# Sequence edits at the interface of an antibody Fv and a nucleotidyltransferase domain

The target is a nucleotidyltransferase domain-containing protein from Chloroflexota.

Target sequence: MVEQKLSILVHEAANVFKAAGATNVYLFGSAAKGTMRDDSDIDFAVSGLRPERFFKTMSQAEDVLQRRLDVVDLDESTPFTRYLKQKGGLHRVF

Starting antibody, heavy-chain and light-chain variable domains: VH: EVKLQESGPGLVAPSQSLSITCTVSGFSLTRYVVNWVRQPPGKGLEWLGMIDTYGSTRYNSALKSRLSISKDNSKSQVFLKMNSLQTDDTARYYCARSEPHEPMSLFDYWGQGTSVTVSS VL: DIELTQSPASLAVSLGQRATISCRASKSVSNEEDSILFWYQQKPGQPPKLLIYLASQLDSGVPDRFWGSGSGTDFTLNIHPVEEEDAATYYCQHGYEYPLTFGAGTKLEIK

Modelled complex:
Amino acid sequence: MVEQKLSILVHEAANVFKAAGATNVYLFGSAAKGTMRDDSDIDFAVSGLRPERFFKTMSQAEDVLQRRLDVVDLDESTPFTRYLKQKGGLHRVF
Amino acid sequence: EVKLQESGPGLVAPSQSLSITCTVSGFSLTRYVVNWVRQPPGKGLEWLGMIDTYGSTRYNSALKSRLSISKDNSKSQVFLKMNSLQTDDTARYYCARSEPHEPMSLFDYWGQGTSVTVSS
Amino acid sequence: DIELTQSPASLAVSLGQRATISCRASKSVSNEEDSILFWYQQKPGQPPKLLIYLASQLDSGVPDRFWGSGSGTDFTLNIHPVEEEDAATYYCQHGYEYPLTFGAGTKLEIK
């Protein structure tokens, strides 16, 4: 029940990113592994979202999700985005 | 382009407080952590503390009682305040960006730093 | 707090030779997946620049004459062949837990 309710909210939050223009939305971290705790942040990775839209879109997604989230921009080339792509821990939502 | 720029007072008298502003561009303070690091002349790097994407802070254990870090996300500014300065607080003060995600608590972009001298 | 001990404090190396720099942590900075140890280069008048992340991974644009190795408590940065632009101070840093800490630095000079 808690996992099903959280899964619904995660998909609704992912739709916020998609509606804002993201071409792909992924989960990673504990949400992707199914090891979520009550105090865990939800980790999203997105591509195709214009940089100027991140702040508002994250706020809207947080309102839907009712918990803290982090968003990684996969269009950036950083040690962490390279690590995520190589490690294979990204689970597509859209 | 990612950029961080520190702005500080230069010269401060002993026992007074230090205030430094880090202005960032090319990234959002809601997506990245900002750290403060200092380097005394001719010496190594010392991590001072950080402020995360949600405004939570962590501090160097030895300096915790004298440090305060805050930010204004809408102005893209991070603030360092240090109280009760002594001459051994003379250093170059940097702000540096890090990922909020483990295992990447590394500093991928740094400002040029601002020199602070504590002298009477 | 995790203490990082770098050695040597300084070294002088001829062009084309190998420089080896050690970083020893007071406790393991590795988990089951990664060694959470980073290396930086700092030239006079400049901020530090990331070279190596997760003990052995080169940051973008870093030449492959730099390489890192190690796990647990013992880590090494190697430079071969050493070139003139490598004259700098090198720092290790762990990201394993707060507070984050740096090694004291190793100054590389070209003789």

All structures and outcomes here are computed, not measured: the effect of each edit is inferred from how a structure prediction model judges the modelled interface. Residues are numbered sequentially along each chain.

## 1. Heavy-chain Asp52 and Thr53

The first candidate changes heavy-chain aspartate 52 to glutamine and threonine 53 to lysine, both in CDR-H2. In the starting design, which is the first reference, Asp52 forms a salt bridge with target Arg68, while Thr53 only just reaches target Asp70.

Predicted affinity is essentially unchanged, and the reference stays. Gln52 makes no lasting target contact, but Lys53 forms a salt bridge with target Asp70. A likely reading is that one charge pair replaces another, with little net gain.

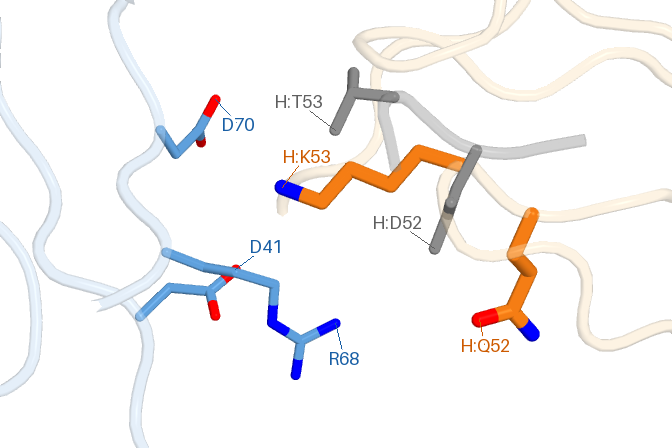
Close-up of heavy-chain aspartate 52 to glutamine and threonine 53 to lysine, with the old side chains gray, the new ones orange and target residues Asp41, Arg68 and Asp70 blue. In every panel, a dashed line is a polar contact in that particular model; the text follows the consensus of the predictions, so the two can differ.

## 2. Heavy-chain Tyr32 and Tyr54

Here heavy-chain tyrosine 32 (CDR-H1) becomes proline and tyrosine 54 (CDR-H2) becomes histidine. Tyr32 hydrogen-bonds to target Glu76. Tyr54 hydrogen-bonds to target Glu62 and to the backbone of Leu69, and packs against Glu62 and Arg68.

The pair is expected to reduce affinity, so the reference is kept. Pro32 has no steady target contact, and His54 keeps only its packing on target Arg68. Heavy-chain Arg97 gains a salt bridge with target Glu76, apparently too little to offset the lost hydrogen bonds.

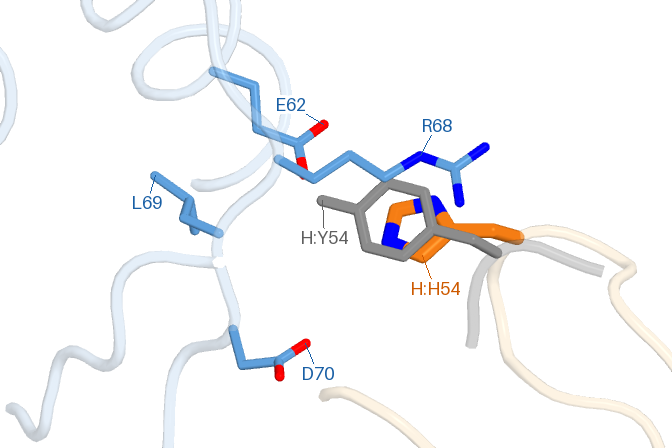
Close-up of heavy-chain tyrosine 54 to histidine, with target residues Glu62, Arg68, Leu69 and Asp70.

## 3. Heavy-chain Pro100 and His101

Two neighbors in CDR-H3 change: heavy-chain proline 100 to tyrosine and histidine 101 to valine. Pro100 lies at the edge of contact with target Asp70, while His101 packs against target Phe28, Asp70 and Phe80.

Computed binding goes down sharply, and the reference stands. The model no longer places this candidate on the target with confidence, so its new contacts cannot be read. Valine lacks histidine's aromatic ring, which may matter beside two phenylalanines, but the two edits are not separated.

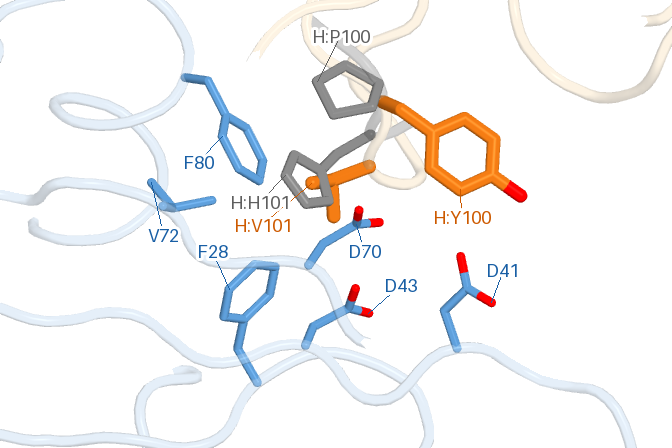
Close-up of heavy-chain proline 100 to tyrosine and histidine 101 to valine, with target residues Phe28, Asp41, Asp43, Asp70, Val72 and Phe80.

## 4. Light-chain Tyr53

A single edit takes light-chain tyrosine 53, a framework residue beside CDR-L2, to phenylalanine. The tyrosine packs on target Pro79.

The predicted effect is strongly negative, and the edit is not carried forward. Only a hydroxyl group is removed, yet the model loses its confident placement of the complex. The reference shows no hydrogen bond from this residue to the target, so the contacts do not explain so large a drop.

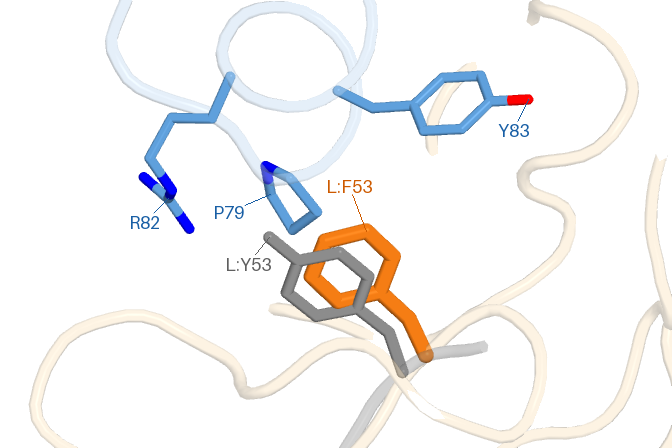
Close-up of light-chain tyrosine 53 to phenylalanine, with target residues Pro79, Arg82 and Tyr83.

## 5. Light-chain Asp34 and Tyr53

This candidate combines light-chain aspartate 34 to leucine, in CDR-L1, with tyrosine 53 to isoleucine. Asp34 hydrogen-bonds to and packs on target Tyr83; Tyr53 packs on target Pro79.

The combination is computed to be unfavorable, leaving the reference in place. Both new side chains still pack where the old ones did, but Leu34 cannot hydrogen-bond to target Tyr83. That lost polar contact is a plausible contributor, though heavy-chain contacts also shift and the edits are not isolated.

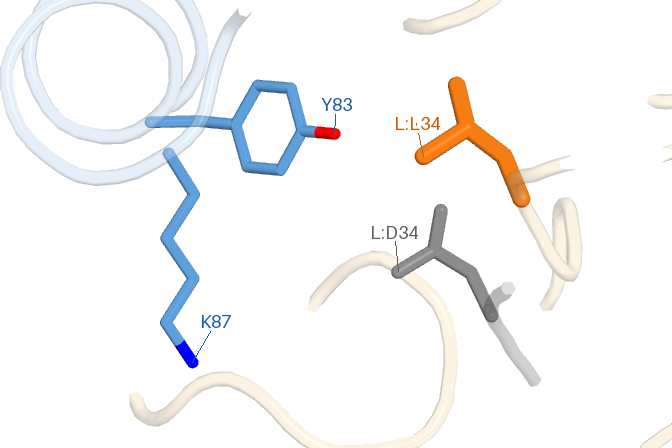
Close-up of light-chain aspartate 34 to leucine, with target residues Tyr83 and Lys87.

## 6. Heavy-chain Tyr54 with light-chain Tyr53

Heavy-chain tyrosine 54 changes to arginine, together with light-chain tyrosine 53 to phenylalanine. In the reference, Tyr54 bonds to target Glu62 and the Leu69 backbone and packs on Glu62 and Arg68, while light-chain Tyr53 rests on target Pro79.

Predicted affinity is lower, so neither edit is kept. Arg54 forms a salt bridge with target Glu62 and retains the Leu69 backbone bond, but it also brings positive charge close to target Arg68. This repulsion may offset the new charge pair. Phe53 packs on target Pro79 and Tyr83.

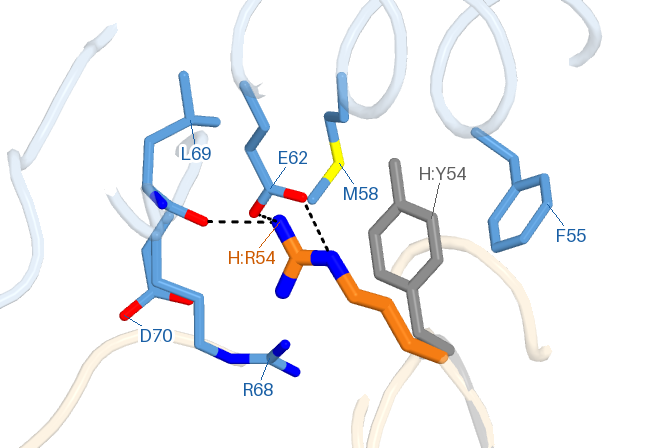
Close-up of heavy-chain tyrosine 54 to arginine, the old binder laid onto the new pose, with target residues Phe55, Met58, Glu62, Arg68, Leu69 and Asp70.

## 7. Heavy-chain Tyr32 and Tyr54, charged

Heavy-chain tyrosine 32 becomes lysine and tyrosine 54 becomes aspartate. The originals hydrogen-bond to target Glu76 and Glu62 respectively, and Tyr54 also engages target Arg68 and the Leu69 backbone.

Computed binding goes down, and the reference is retained. Each new residue finds an opposite charge: Lys32 pairs with target Glu76, and Asp54 with target Arg68. However, heavy-chain Arg31 loses its own salt bridge with Glu76, and Asp54 loses the contacts with Glu62 and Leu69. The new charge pairs seem not to make up for these losses.

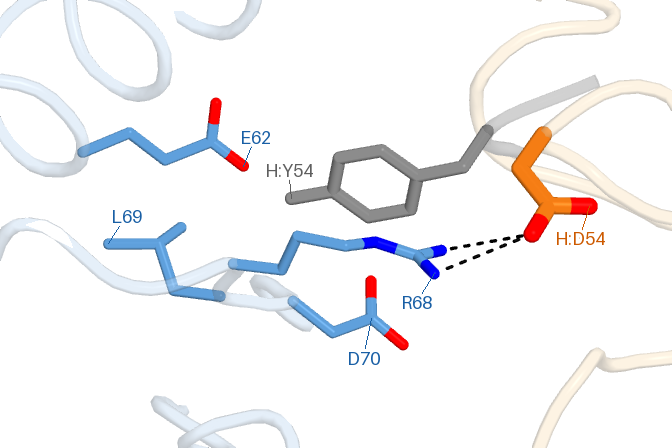
Close-up of heavy-chain tyrosine 54 to aspartate, with target residues Glu62, Arg68, Leu69 and Asp70.

## 8. Heavy-chain Tyr54 with light-chain Tyr53, again

Arginine is placed at heavy-chain position 54 once more, now with light-chain tyrosine 53 to methionine. The reference contacts are as before: Tyr54 with target Glu62, Arg68 and Leu69, and light-chain Tyr53 with target Pro79.

This candidate, too, is expected to reduce affinity and is set aside. Met53 still packs on target Pro79. Arg54 again pairs with target Glu62 while sitting near the like-charged Arg68, a probable cost, although the partner edit could share the blame.

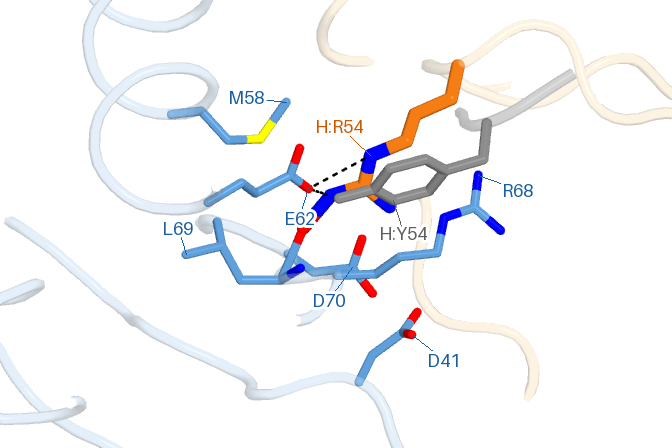
Close-up of heavy-chain tyrosine 54 to arginine, with target residues Asp41, Met58, Glu62, Arg68, Leu69 and Asp70.

## 9. Light-chain Glu33 and Gln57

Light-chain glutamate 33 (CDR-L1) changes to aspartate and glutamine 57 (CDR-L2) to phenylalanine. Glu33 forms a salt bridge with target Lys87; Gln57 has no steady target contact.

The predicted effect is negative, and the reference does not move. Asp33 barely reaches target Lys87, consistent with its shorter side chain. Phe57 gains packing on target Gln86, which evidently does not rescue the candidate.

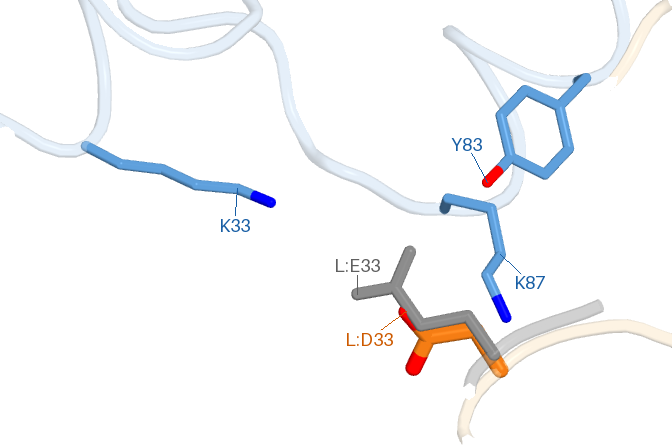
Close-up of light-chain glutamate 33 to aspartate, with target residues Lys33, Tyr83 and Lys87.

## 10. Heavy-chain Tyr54 to methionine, light-chain Tyr53 to aspartate

Both tyrosines change together. Heavy-chain Tyr54 supplies hydrogen bonds to target Glu62 and the Leu69 backbone plus packing on Glu62 and Arg68; light-chain Tyr53 packs on target Pro79.

The pair is computed to be highly unfavorable, and the reference remains. No confident placement survives from which to read new contacts. Methionine cannot supply the tyrosine's side-chain hydrogen bonds, and aspartate puts a charge beside a nonpolar proline; either could contribute.

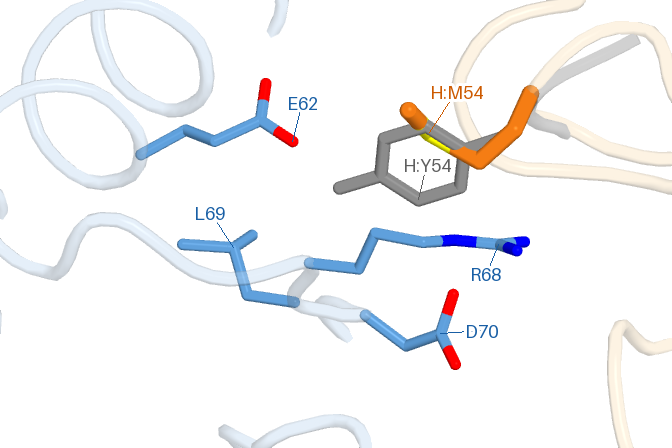
Close-up of heavy-chain tyrosine 54 to methionine, the variant laid onto the earlier design's pose, with target residues Glu62, Arg68, Leu69 and Asp70.

## 11. Heavy-chain Thr30

Heavy-chain threonine 30, in CDR-H1, changes to tyrosine. The threonine packs on target Phe55.

The edit is expected to enhance affinity, and it is carried forward in a new reference. Tyr30 packs on the same phenylalanine. Its larger, aromatic side chain probably offers more surface to that ring than threonine can.

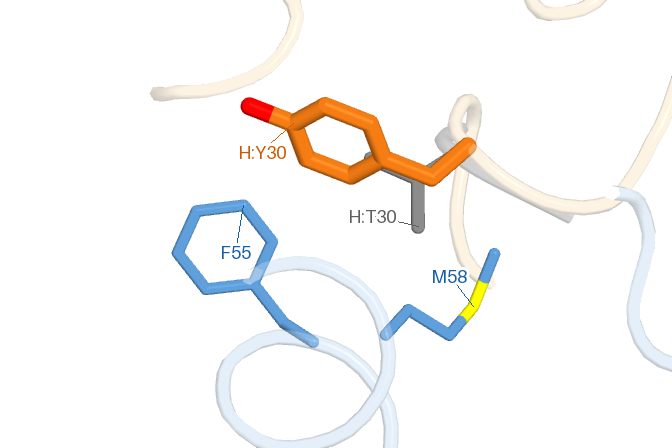
Close-up of heavy-chain threonine 30 to tyrosine, with target residues Phe55 and Met58.

## 12. Heavy-chain Tyr32 to arginine, Tyr54 to leucine

With Tyr30 in place, heavy-chain Tyr32 still hydrogen-bonds to target Glu76, and Tyr54 keeps its contacts with target Glu62, Arg68 and Leu69. Both are replaced here.

Predicted affinity is lower than the reference's, so the edits are dropped. Arg32 makes a salt bridge with target Glu76, but Leu54 keeps only packing on target Arg68. The loss of Tyr54's hydrogen bonds, which leucine cannot replace, is a reasonable partial explanation.

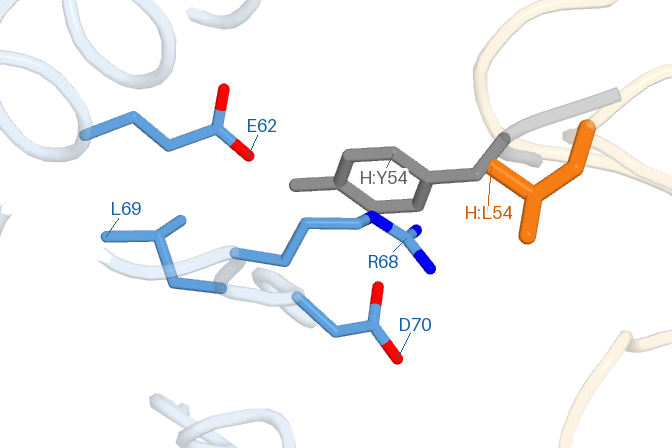
Close-up of heavy-chain tyrosine 54 to leucine, with target residues Glu62, Arg68, Leu69 and Asp70.

## 13. Heavy-chain His101

Heavy-chain histidine 101 alone becomes aspartate. In the current reference it packs on target Phe28 and Phe80.

Computed binding goes down, and histidine is retained. Asp101 still packs on both phenylalanines, but its negative charge lies close to target Asp43 and Asp70. Repulsion between like charges is the likely reason.

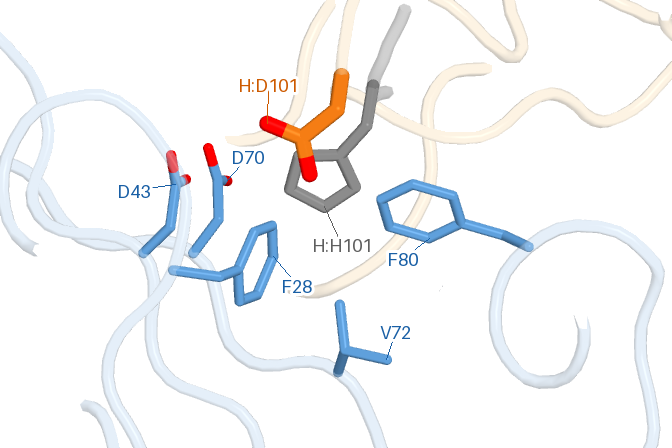
Close-up of heavy-chain histidine 101 to aspartate, with target residues Phe28, Asp43, Asp70, Val72 and Phe80.

## 14. Heavy-chain Met104 and light-chain Asp59

Heavy-chain methionine 104 (CDR-H3) changes to tyrosine and light-chain aspartate 59 (CDR-L2) to asparagine. Met104 packs on target Pro79, Phe80 and Tyr83; Asp59 has a salt bridge with target Arg82.

The pair is computed to be favorable, and both edits enter the reference. Tyr104 packs on target Phe80 and hydrogen-bonds to target Lys87, while Asn59 makes only marginal contact. Tyrosine's mix of aromatic and polar character may compensate for the lost salt bridge, but the separate contributions are unknown.

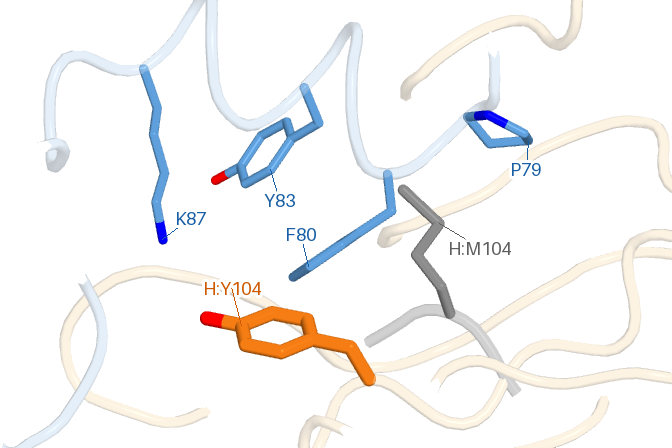
Close-up of heavy-chain methionine 104 to tyrosine, with target residues Pro79, Phe80, Tyr83 and Lys87.

## 15. Heavy-chain Leu106 and light-chain Leu58

Heavy-chain leucine 106 (CDR-H3) becomes threonine and light-chain leucine 58 (CDR-L2) becomes glycine. Leu106 packs on target Pro79; Leu58 has no steady target contact.

The predicted effect is positive, and both edits are carried forward. Neither new residue steadily touches the target. Nearby, heavy-chain Tyr104 gains a hydrogen bond to target Tyr83 and light-chain Tyr53 packs on target Phe80, but direct contacts do not explain why these substitutions help.

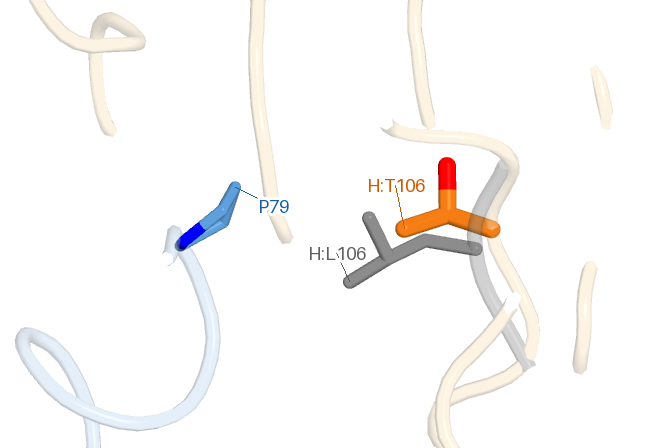
Close-up of heavy-chain leucine 106 to threonine, with target residue Pro79.

## 16. Light-chain Asp34

Light-chain aspartate 34 changes to glutamate. In the reference it hydrogen-bonds to and packs on target Tyr83 and forms a salt bridge with target Lys87.

Predicted affinity barely differs, so aspartate stays. Glu34 keeps both contacts with target Tyr83 but loses the Lys87 salt bridge. Preserving the acidic group near Tyr83 may be why the change is tolerated.

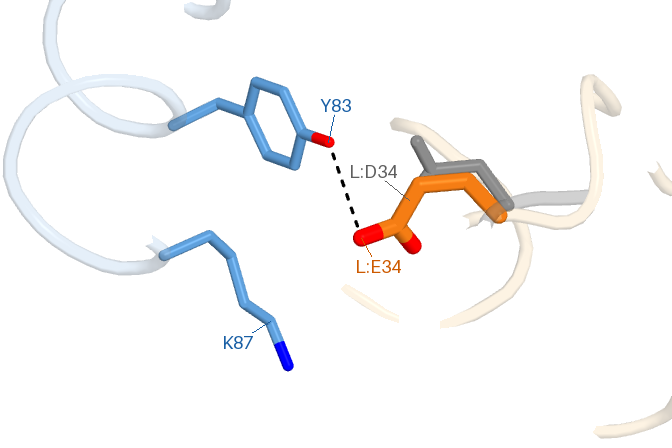
Close-up of light-chain aspartate 34 to glutamate, with target residues Tyr83 and Lys87.

## 17. Heavy-chain Tyr54 and light-chain Glu33

Heavy-chain tyrosine 54 changes to arginine and light-chain glutamate 33 to tyrosine. Tyr54 has its usual contacts with target Glu62, Arg68 and Leu69. Glu33 forms a salt bridge with target Lys33, and its backbone hydrogen-bonds to target Lys87.

The candidate is expected to reduce affinity severely, and the reference is unchanged. Arg54 again pairs with target Glu62 near like-charged Arg68. Tyr33 packs on target Lys33 but has no negative charge to pair with it, a likely part of the loss.

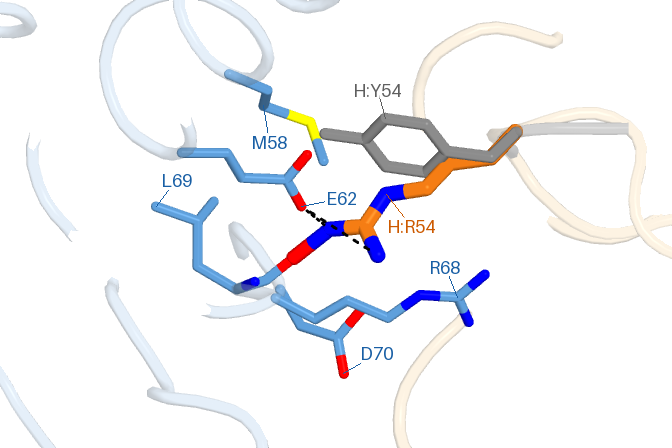
Close-up of heavy-chain tyrosine 54 to arginine, the old binder laid onto the new pose, with target residues Met58, Glu62, Arg68, Leu69 and Asp70.

## Final design and what the target favors

The overall best is the reference after candidate 15, carrying heavy-chain Tyr30, Tyr104 and Thr106 and light-chain Gly58 and Asn59. Its predicted improvement over the start is large.

Final heavy-chain and light-chain sequences: VH: EVKLQESGPGLVAPSQSLSITCTVSGFSLYRYVVNWVRQPPGKGLEWLGMIDTYGSTRYNSALKSRLSISKDNSKSQVFLKMNSLQTDDTARYYCARSEPHEPYSTFDYWGQGTSVTVSS VL: DIELTQSPASLAVSLGQRATISCRASKSVSNEEDSILFWYQQKPGQPPKLLIYLASQGNSGVPDRFWGSGSGTDFTLNIHPVEEEDAATYYCQHGYEYPLTFGAGTKLEIK

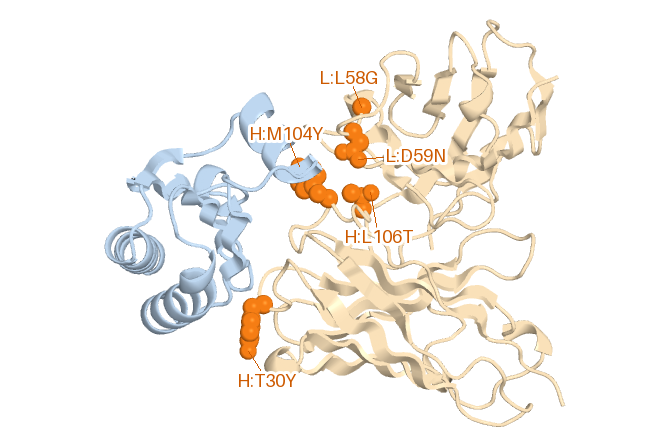
The whole final complex, with the target pale blue, the binder pale orange and the side chains that differ from the start shown as orange spheres.

The predictions favor an aromatic residue at heavy-chain position 30, against target Phe55. They also favor keeping tyrosine at heavy-chain 54, where it both packs and hydrogen-bonds around target Glu62, Arg68 and Leu69. Arginine, histidine, aspartate, leucine and methionine all appear there in losing candidates, though always with a second edit. Heavy-chain Tyr32 is best kept for similar reasons, with the same doubt.

At heavy-chain 101, histidine suits a site that combines phenylalanines with acidic residues; aspartate there is disfavored on its own. Tyrosine at heavy-chain 104 looks promising, although it was tested only alongside light-chain Asn59.

On the light chain, an acidic residue at position 34 suits target Tyr83, with aspartate and glutamate nearly equivalent. Glutamate at 33 can pair with target lysines, and its replacements fared poorly in combination. Tyr53 deserves caution: even phenylalanine alone is strongly disfavored, for reasons the contacts leave open.

In general, the predictions advise against placing negative charge near target Asp43 and Asp70, or positive charge near Arg68. A new salt bridge does not ensure a gain if it costs established contacts. The benefit of heavy-chain Thr106 with light-chain Gly58 remains unexplained and is best treated as a result for that pair, not a general rule.